Tuning a minibinder against a bacterial Gcp-like protein

The target is a bacterial Gcp-like domain-containing protein, possibly just one domain of it: MIIAIETSTQFLSIAIASSYDDIILELNYFREFYHCEMLNKILDDLKIDFSKIKEIIISKGPGFFSSLRISLAFSKALKIFNENIKFKAISSLKNIAFKLKGYKVIPTIKAPKNMVYACAFDENFHLILEEGIYNLEFLKNEFKNFIIFEDIPSARNLILLSKFENYIDIENFQLNYIREPDAVYNKRS

The starting design is a 67-residue minibinder: MSKLEELKKLTAEAKNLEEAKEVNKVFKKEIKRLRASKDPEDQKELEKVLDAQIDLMEKVFYFFEAQ

Predicted complex (target, then binder):
């Protein structure tokens, strides 16, 4: 059993698959900020046998740090119950951009101070602007022919993207990657 | 006290991650025993023990989230 858990936003997305090409359940919760309660409810409702879990896929961000922590904490807890679980972490922005693969796209996620987490993909799905915190007007002016696309990342896309991703060490994985360790630096951009 | 009742009591009493890990060792030993059994009553008990283990997992999740 493969489980993808997307908590980079105020919304929760979960997908369960038998293989990367066989998604058997997709659950999307548009109720804000109840990720812990919903994850517990899913465990109870599905009567999860932890020994049957093979792989967990989460978002590595960018996104709301408090929400991203929840899928990481959940993944670390699962490893206590099954040491054989393998883990992957995939960009939230790459997740959003995948919906418009083939277009020039700037996926966005709301960030503090009226900024956005963003990057840019060309029509061949190649990253041409690195992930970071940007002013939205700057992006509009510098990338006039790009589709600026705000959406909710999905656990389904985590599964679809993950077959091209490497395993991570969940016990040593850190979410403080994008701009939070460089908070002073990000405030000037 | 049945084994199931003992496991539920240990789960309720676990106050931190280290205690919860120790409780999970007791769960794992009992689950291994029940899975190896051919007794249909032990397979019914296995389902109850697996369900009780979800409560422990929810507690462990809380301990990680609260860090």
């Amino acid at each position: 059993m493969i489980i993808a858990i997307e908590t980079s936003t105020q919304f929760l997305s979960i997908a369960i698959a038998s293989s990367y090409d066989d998604i058997i359940l997709e659950l999307n919760y548009f109720r804000e900020f109840y990720h812990c309660e919903m994850l517990n409810k899913i465990l109870d409702d599905l009567k999860i046998d932890f020994s049957k879990i093979k792989e967990i896929i989460i978002s590595k961000g960018p996104g709301f740090f408090s929400s991203l922590r929840i899928s990481l904490a959940f993944s670390k807890a699962l490893k206590i119950f099954n040491e054989n679980i393998k883990f992957k972490a995939i960009s939230s922005l790459k997740n959003i951009a995948f919906k418009l693969k083939g277009y020039k796209v700037i996926p966005t996620i709301k960030a503090p101070k009226n900024m956005v987490y963003a990057c840019a993909f060309d029509e061949n799905f190649h990253l041409i602007l690195e992930e970071g915190i940007y002013n939205l007007e700057f992006l509009k002016n510098e990338f006039k022919n790009f589709i600026i696309f705000e959406d909710i990342p999905s656990a389904r896309n985590l599964i679809l993207l993950s077959k091209f991703e490497n395993y991570i060490d969940i016990e040593n994985f850190q979410l403080n990657y994008i701009r939070e360790p460089d908070a002073v630096y990000n405030k000037r951009s | 006290m049945s084994k199931l009742e003992e496991l539920k009591k240990l789960t309720a009493e676990a106050k931190n991650l280290e205690e919860a890990k120790e409780v999970n060792k007791v769960f794992k030993k009992e689950i291994k025993r029940l899975r190896a059994s051919k007794d249909p009553e032990d397979q019914k008990e296995l389902e109850k023990v697996l369900d009780a283990q979800i409560d422990l997992m929810e507690k462990v999740f809380y301990f990680f989230e609260a860090q």

The site on the target has two largely helical stretches. One runs from Cys36 to Lys52 and includes a loop at Lys47, Ile48 and Asp49. The other runs from Arg69 to Phe81. The binder meets them with its second and third helices.

Every structure and binding change here is a computational prediction, not a laboratory observation. Each mutant is built from the best design so far, the incumbent, and compared with it.

Q: Quick sanity check on Glu65Leu: gain, loss, or wash?

A: A large predicted loss. Glu65, on the binder's third helix, rests against target Cys36 and holds Arg69 through a salt bridge and a backbone hydrogen bond. Leucine cannot form a salt bridge, which may matter in this starting design, but the mutant has no reliable docked structure to confirm it.

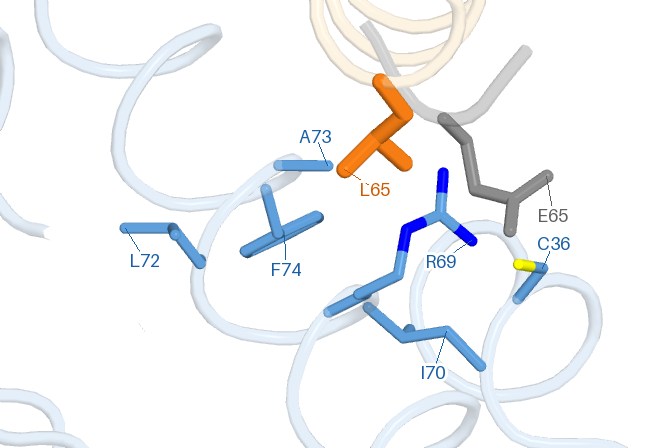
Glu65Leu overlaid on the earlier pose near Cys36 and Arg69, with the old side chain gray, the new one orange and target residues blue. These views use one predicted model apiece and draw its polar contacts as dashes; the text follows the consensus of the predictions, so the two can differ.

Q: If we introduce Phe64Trp, should we expect the binder to improve?

A: No, expect a steep decline. Phe64, also on the third helix, lies against the target's Ala73, Lys76, Ala77 and Ile80. Tryptophan touches the same residues, while binder Glu65 slips off Cys36. The larger ring may nudge the helix, though such a small contact change hardly explains the drop.

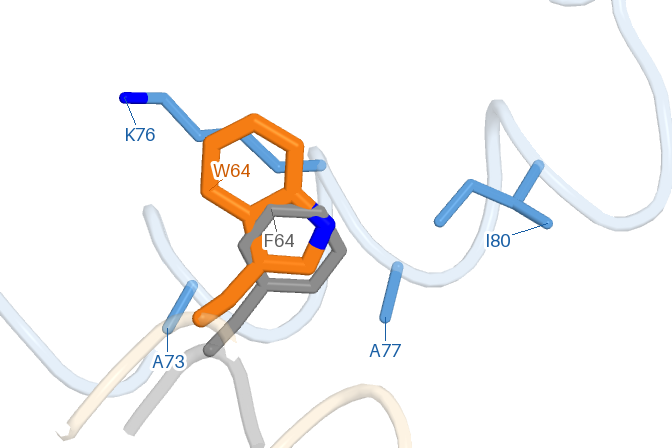
Phe64Trp beside target Ala73, Lys76, Ala77 and Ile80.

Q: Does Arg35Glu represent an improvement in binding to the target?

A: No, a large predicted regression. Arg35, on the binder's second helix, forms a salt bridge with target Asp49 and a hydrogen bond to Ser51. The mutant cannot be placed with confidence, but the likely trouble is a negative charge facing Asp49.

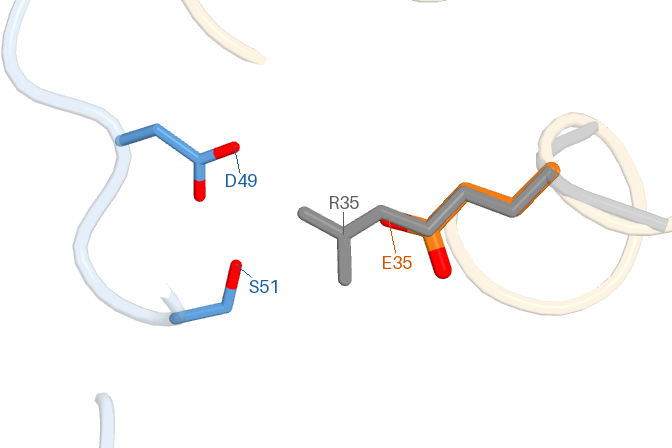
Arg35Glu overlaid on the earlier pose near target Asp49 and Ser51.

Q: Is Glu65Arg a gain, a loss, or a wash?

A: A heavy loss, by prediction. The replacement puts a positive charge where glutamate pairs with target Arg69. Repulsion is a reasonable guess, although no trustworthy pose emerges.

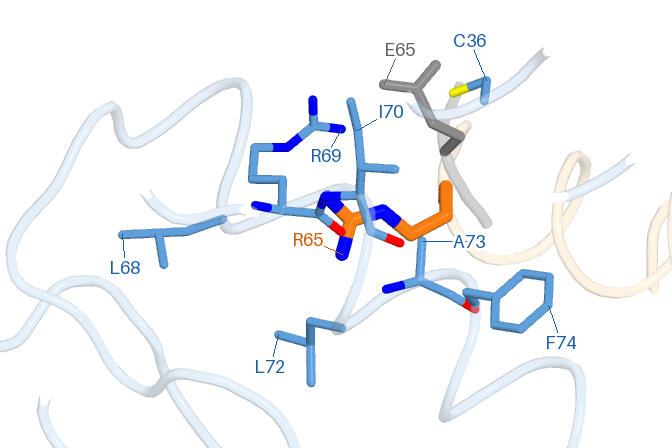
Glu65Arg overlaid on the earlier pose near target Cys36, Arg69 and Ile70.

Q: Should we expect Phe61Tyr to improve the binder?

A: No, expect a sharp decline. Phe61, on the third helix, sits in a mostly nonpolar pocket formed by target Cys36, Leu39, Asn40, Ile70, Ala73 and Phe74. Tyrosine loses Leu39 and Asn40. Elsewhere, binder Asn24 loses its hydrogen bond to Ile80, and binder Asp51 and Ile54 shift from Lys47 toward Asp44. The pocket seems to have no room for the added hydroxyl.

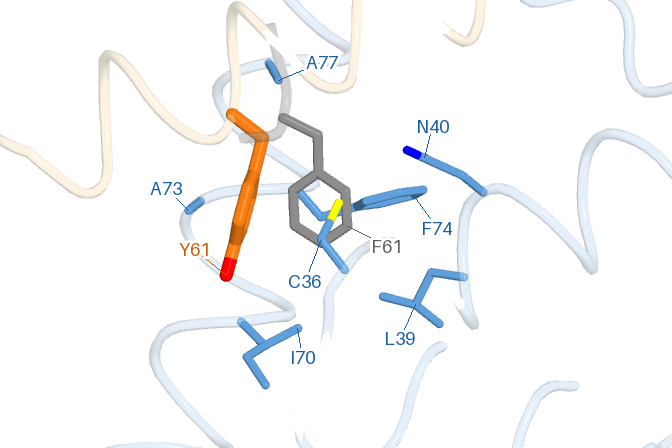
Phe61Tyr among target Cys36, Leu39, Asn40, Ile70, Ala73 and Phe74.

Q: Does Phe61Leu improve binding?

A: No, the model predicts a major regression. Leucine keeps target Ala73 and Phe74 and picks up Ala77, but no longer reaches Cys36, Leu39, Asn40 or Ile70. Binder Phe64 and Glu65 also lose contacts. Leucine is suitably greasy, but apparently too small to fill the pocket.

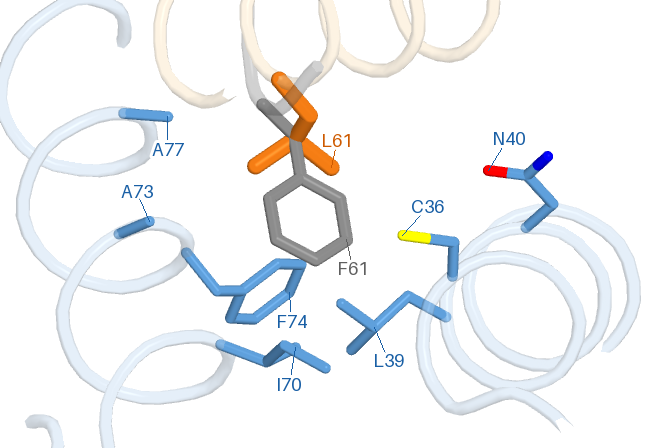
Phe61Leu among target Cys36, Leu39, Asn40, Ile70, Ala73, Phe74 and Ala77.

Q: Quick check on Phe64Gln: gain, loss, or wash?

A: A large computed loss. The binding pose becomes uncertain, so any explanation is tentative. A polar amide is probably a poor cover for the target's Ala73, Ala77 and Ile80. The starting design is still the incumbent.

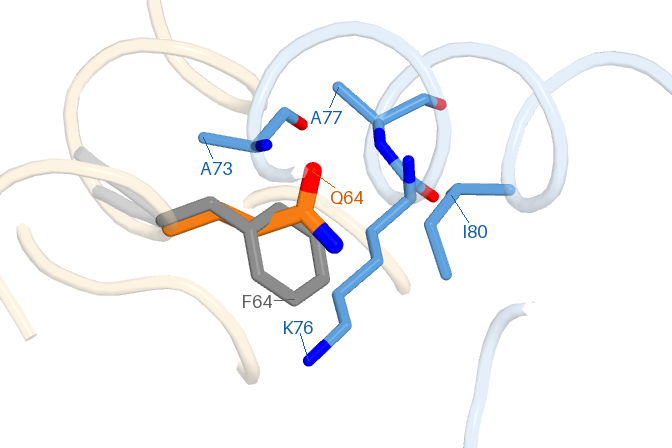
Phe64Gln overlaid on the earlier pose near target Ala73, Lys76, Ala77 and Ile80.

Q: If we introduce Ile54Arg, should we expect an improvement?

A: Yes, improvement is expected. Ile54, on the third helix, touches target Leu43, Lys47 and Phe50. Arginine gives up Leu43, keeps the others, and hydrogen-bonds to the backbone of Lys47 and Ile48. Loops often leave backbone carbonyls exposed, and arginine's long reach and hydrogen-bond donors plausibly suit this one. Binder Tyr62 also gains a hydrogen bond to Asn40, while binder Asp51 loses its salt bridge to Lys47. This mutant becomes the incumbent.

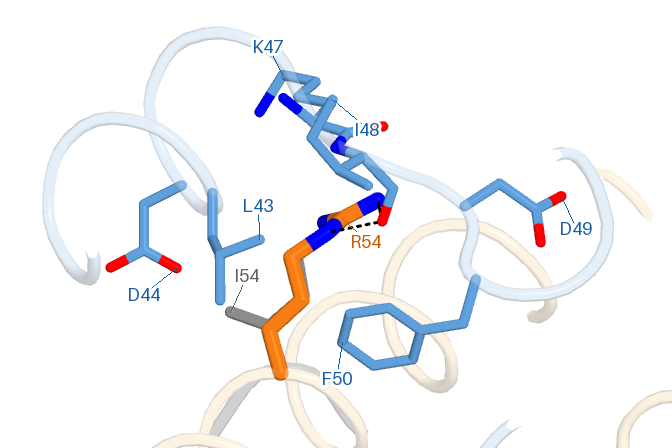
Ile54Arg beside target Leu43, Lys47, Ile48 and Phe50.

Q: Does Phe64Tyr represent an improvement in binding?

A: No, predicted binding is neither better nor worse. Tyrosine stays on target Ala73, Lys76 and Ala77 but lets go of Ile80. A hydroxyl seems easier to accommodate here than at binder position 61. The incumbent keeps Phe64.

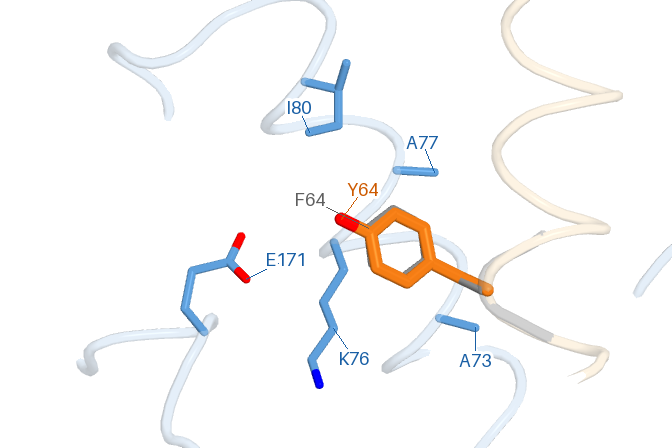
Phe64Tyr with target Ala73, Lys76, Ala77, Ile80 and Glu171.

Q: Asn24Leu: gain, loss, or wash?

A: A predicted wash. Asn24, on the second helix, hydrogen-bonds to the backbone of target Ile80 and touches Phe81. Leucine trades that bond for nonpolar contact with Ile80 and keeps Phe81. Target Lys47 regains its salt bridge with binder Asp51 but now lies close to the positive charge of binder Arg54. The changes may roughly cancel, and Asn24 stays.

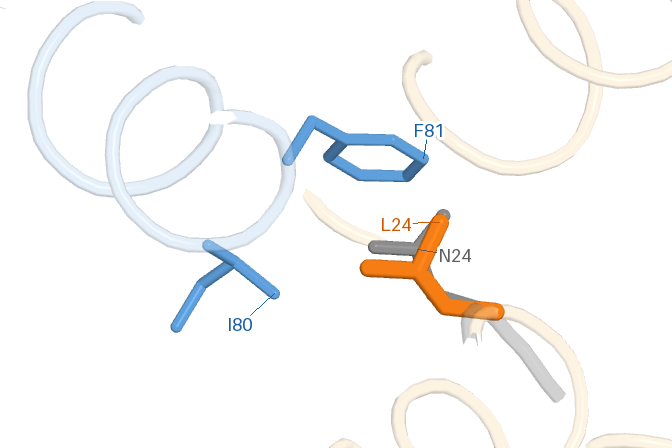
Asn24Leu beside target Ile80 and Phe81.

Q: With Glu58Lys, should we expect the binder to improve?

A: Yes, expect an improvement. Glu58, on the third helix, rests on target Asn40 with its negative charge near Asp44. Lysine keeps the Asn40 contact and forms a salt bridge with Asp44. Turning repulsion into attraction probably outweighs the loss of binder Tyr62's hydrogen bond to Asn40 and the approach of binder Arg54's charge to Lys47. The incumbent now carries Ile54Arg+Glu58Lys.

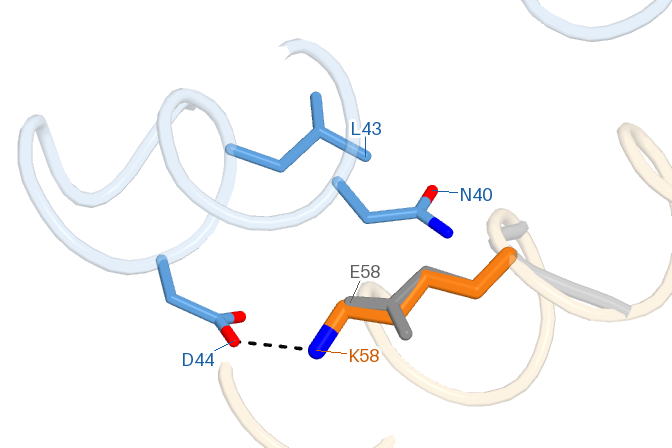
Glu58Lys beside target Asn40, Leu43 and Asp44.

Q: Does Arg54Glu improve binding to the target?

A: No, a large regression is predicted. Glutamate might look like a partner for target Lys47, but it ends up near the negative Asp44. It keeps Phe50 and loses the backbone hydrogen bonds to the loop. Binder Arg35 also comes away from Asp49 and Ser51, and binder Gln53 from Phe50. A new salt bridge between binder Lys28 and target Glu83 does not make up for this. The loop appears to favor a donor over an acid.

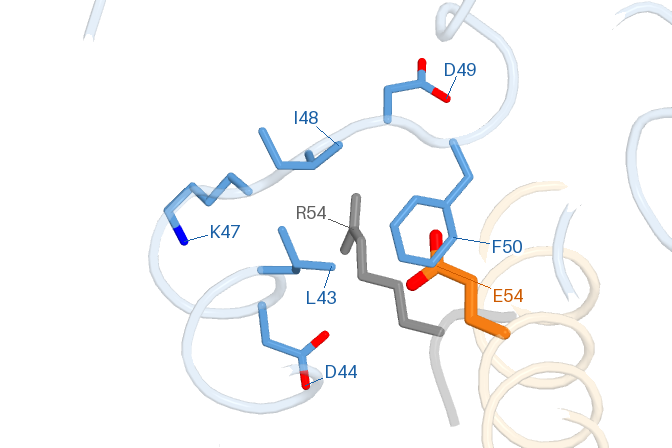
Arg54Glu beside target Asp44, Lys47, Ile48 and Phe50.

Q: Quick check on Glu65Leu, this time on top of Ile54Arg+Glu58Lys: gain, loss, or wash?

A: A wash, says the model. Leucine loses target Cys36 and the Arg69 salt bridge, but keeps the backbone hydrogen bond to Arg69 and settles against Ile70 and Ala73. The same replacement is very costly in the starting design, so perhaps the improved interface can spare the salt bridge. An outcome in one background need not hold in another. Glu65 stays.

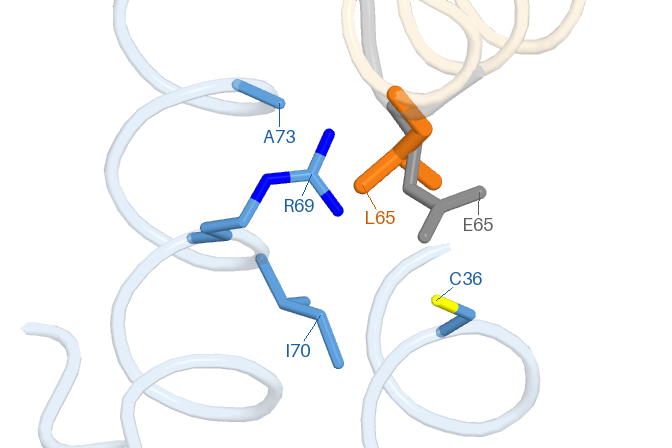
Glu65Leu beside target Cys36, Arg69, Ile70 and Ala73.

Q: If we introduce Phe64Ile, should we expect an improvement?

A: No, expect no meaningful change. Isoleucine covers target Ala73, Lys76 and Ala77 but misses Ile80. Meanwhile, binder Lys28 gains a hydrogen bond to the Ile80 backbone, and binder Glu65 touches Ala73. An aromatic ring seems optional in this background, though the incumbent keeps Phe64.

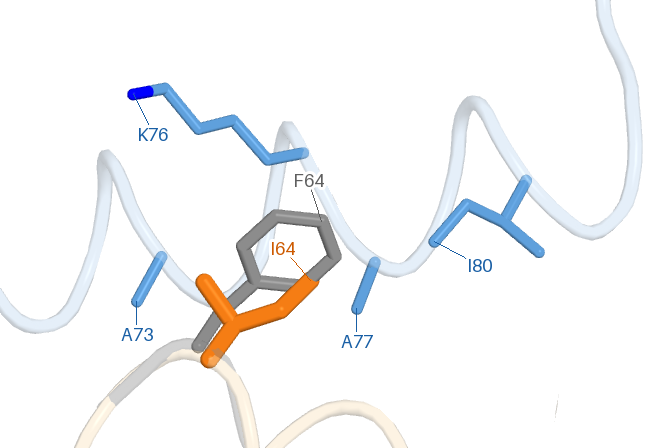
Phe64Ile beside target Ala73, Lys76, Ala77 and Ile80.

Q: Does Asn24Gln represent an improvement in binding?

A: No, computed binding is about the same. Like leucine, glutamine touches target Ile80 and Phe81 without making the backbone hydrogen bond. That bond looks dispensable when other contact takes its place. Asn24 stays.

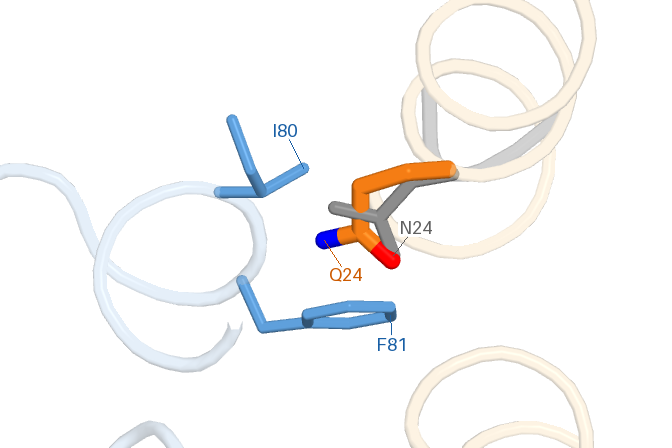
Asn24Gln beside target Ile80 and Phe81.

The best design overall is Ile54Arg+Glu58Lys, which has a confidently modelled interface and is predicted to bind far better than the start: MSKLEELKKLTAEAKNLEEAKEVNKVFKKEIKRLRASKDPEDQKELEKVLDAQRDLMKKVFYFFEAQ

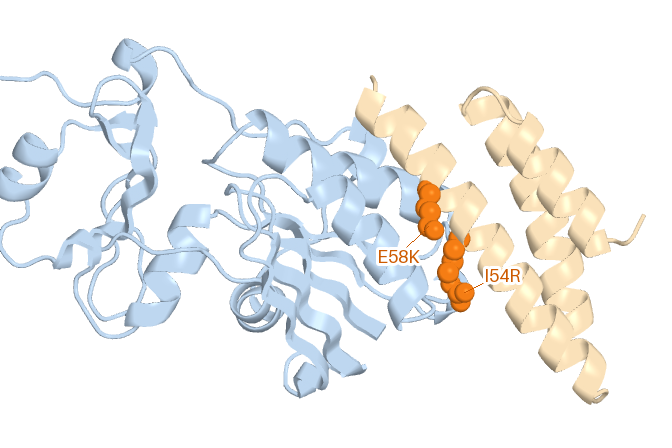
The final complex, with the target pale blue, the binder pale orange, and the Ile54Arg and Glu58Lys side chains as orange spheres.

So what does this target want from a binder? The predictions favor a nonpolar center on the third helix. Binder Phe61 fits its pocket far better than tyrosine or leucine does. Binder Met57 spans target Leu43, Phe50, Phe74, Ala77, Leu78 and Phe81, with binder Leu56 and Val60 also covering Phe81, though none of these is tested by replacement. Binder position 64 takes a moderately sized, largely hydrophobic side chain: phenylalanine, tyrosine or isoleucine. Tryptophan and glutamine, tried only in the starting design, are poor choices there.

Around that center, the predictions favor positive binder residues along the target's Asp44 to Asp49 stretch: Arg35 for Asp49, Arg54 for the loop backbone, and Lys58 for Asp44. Avoid glutamate at these positions. Opposite target Arg69, binder position 65 does well with glutamate and poorly with arginine, and tolerates leucine only in the improved design. Binder position 24 is forgiving, with asparagine, leucine and glutamine all predicted to serve about equally.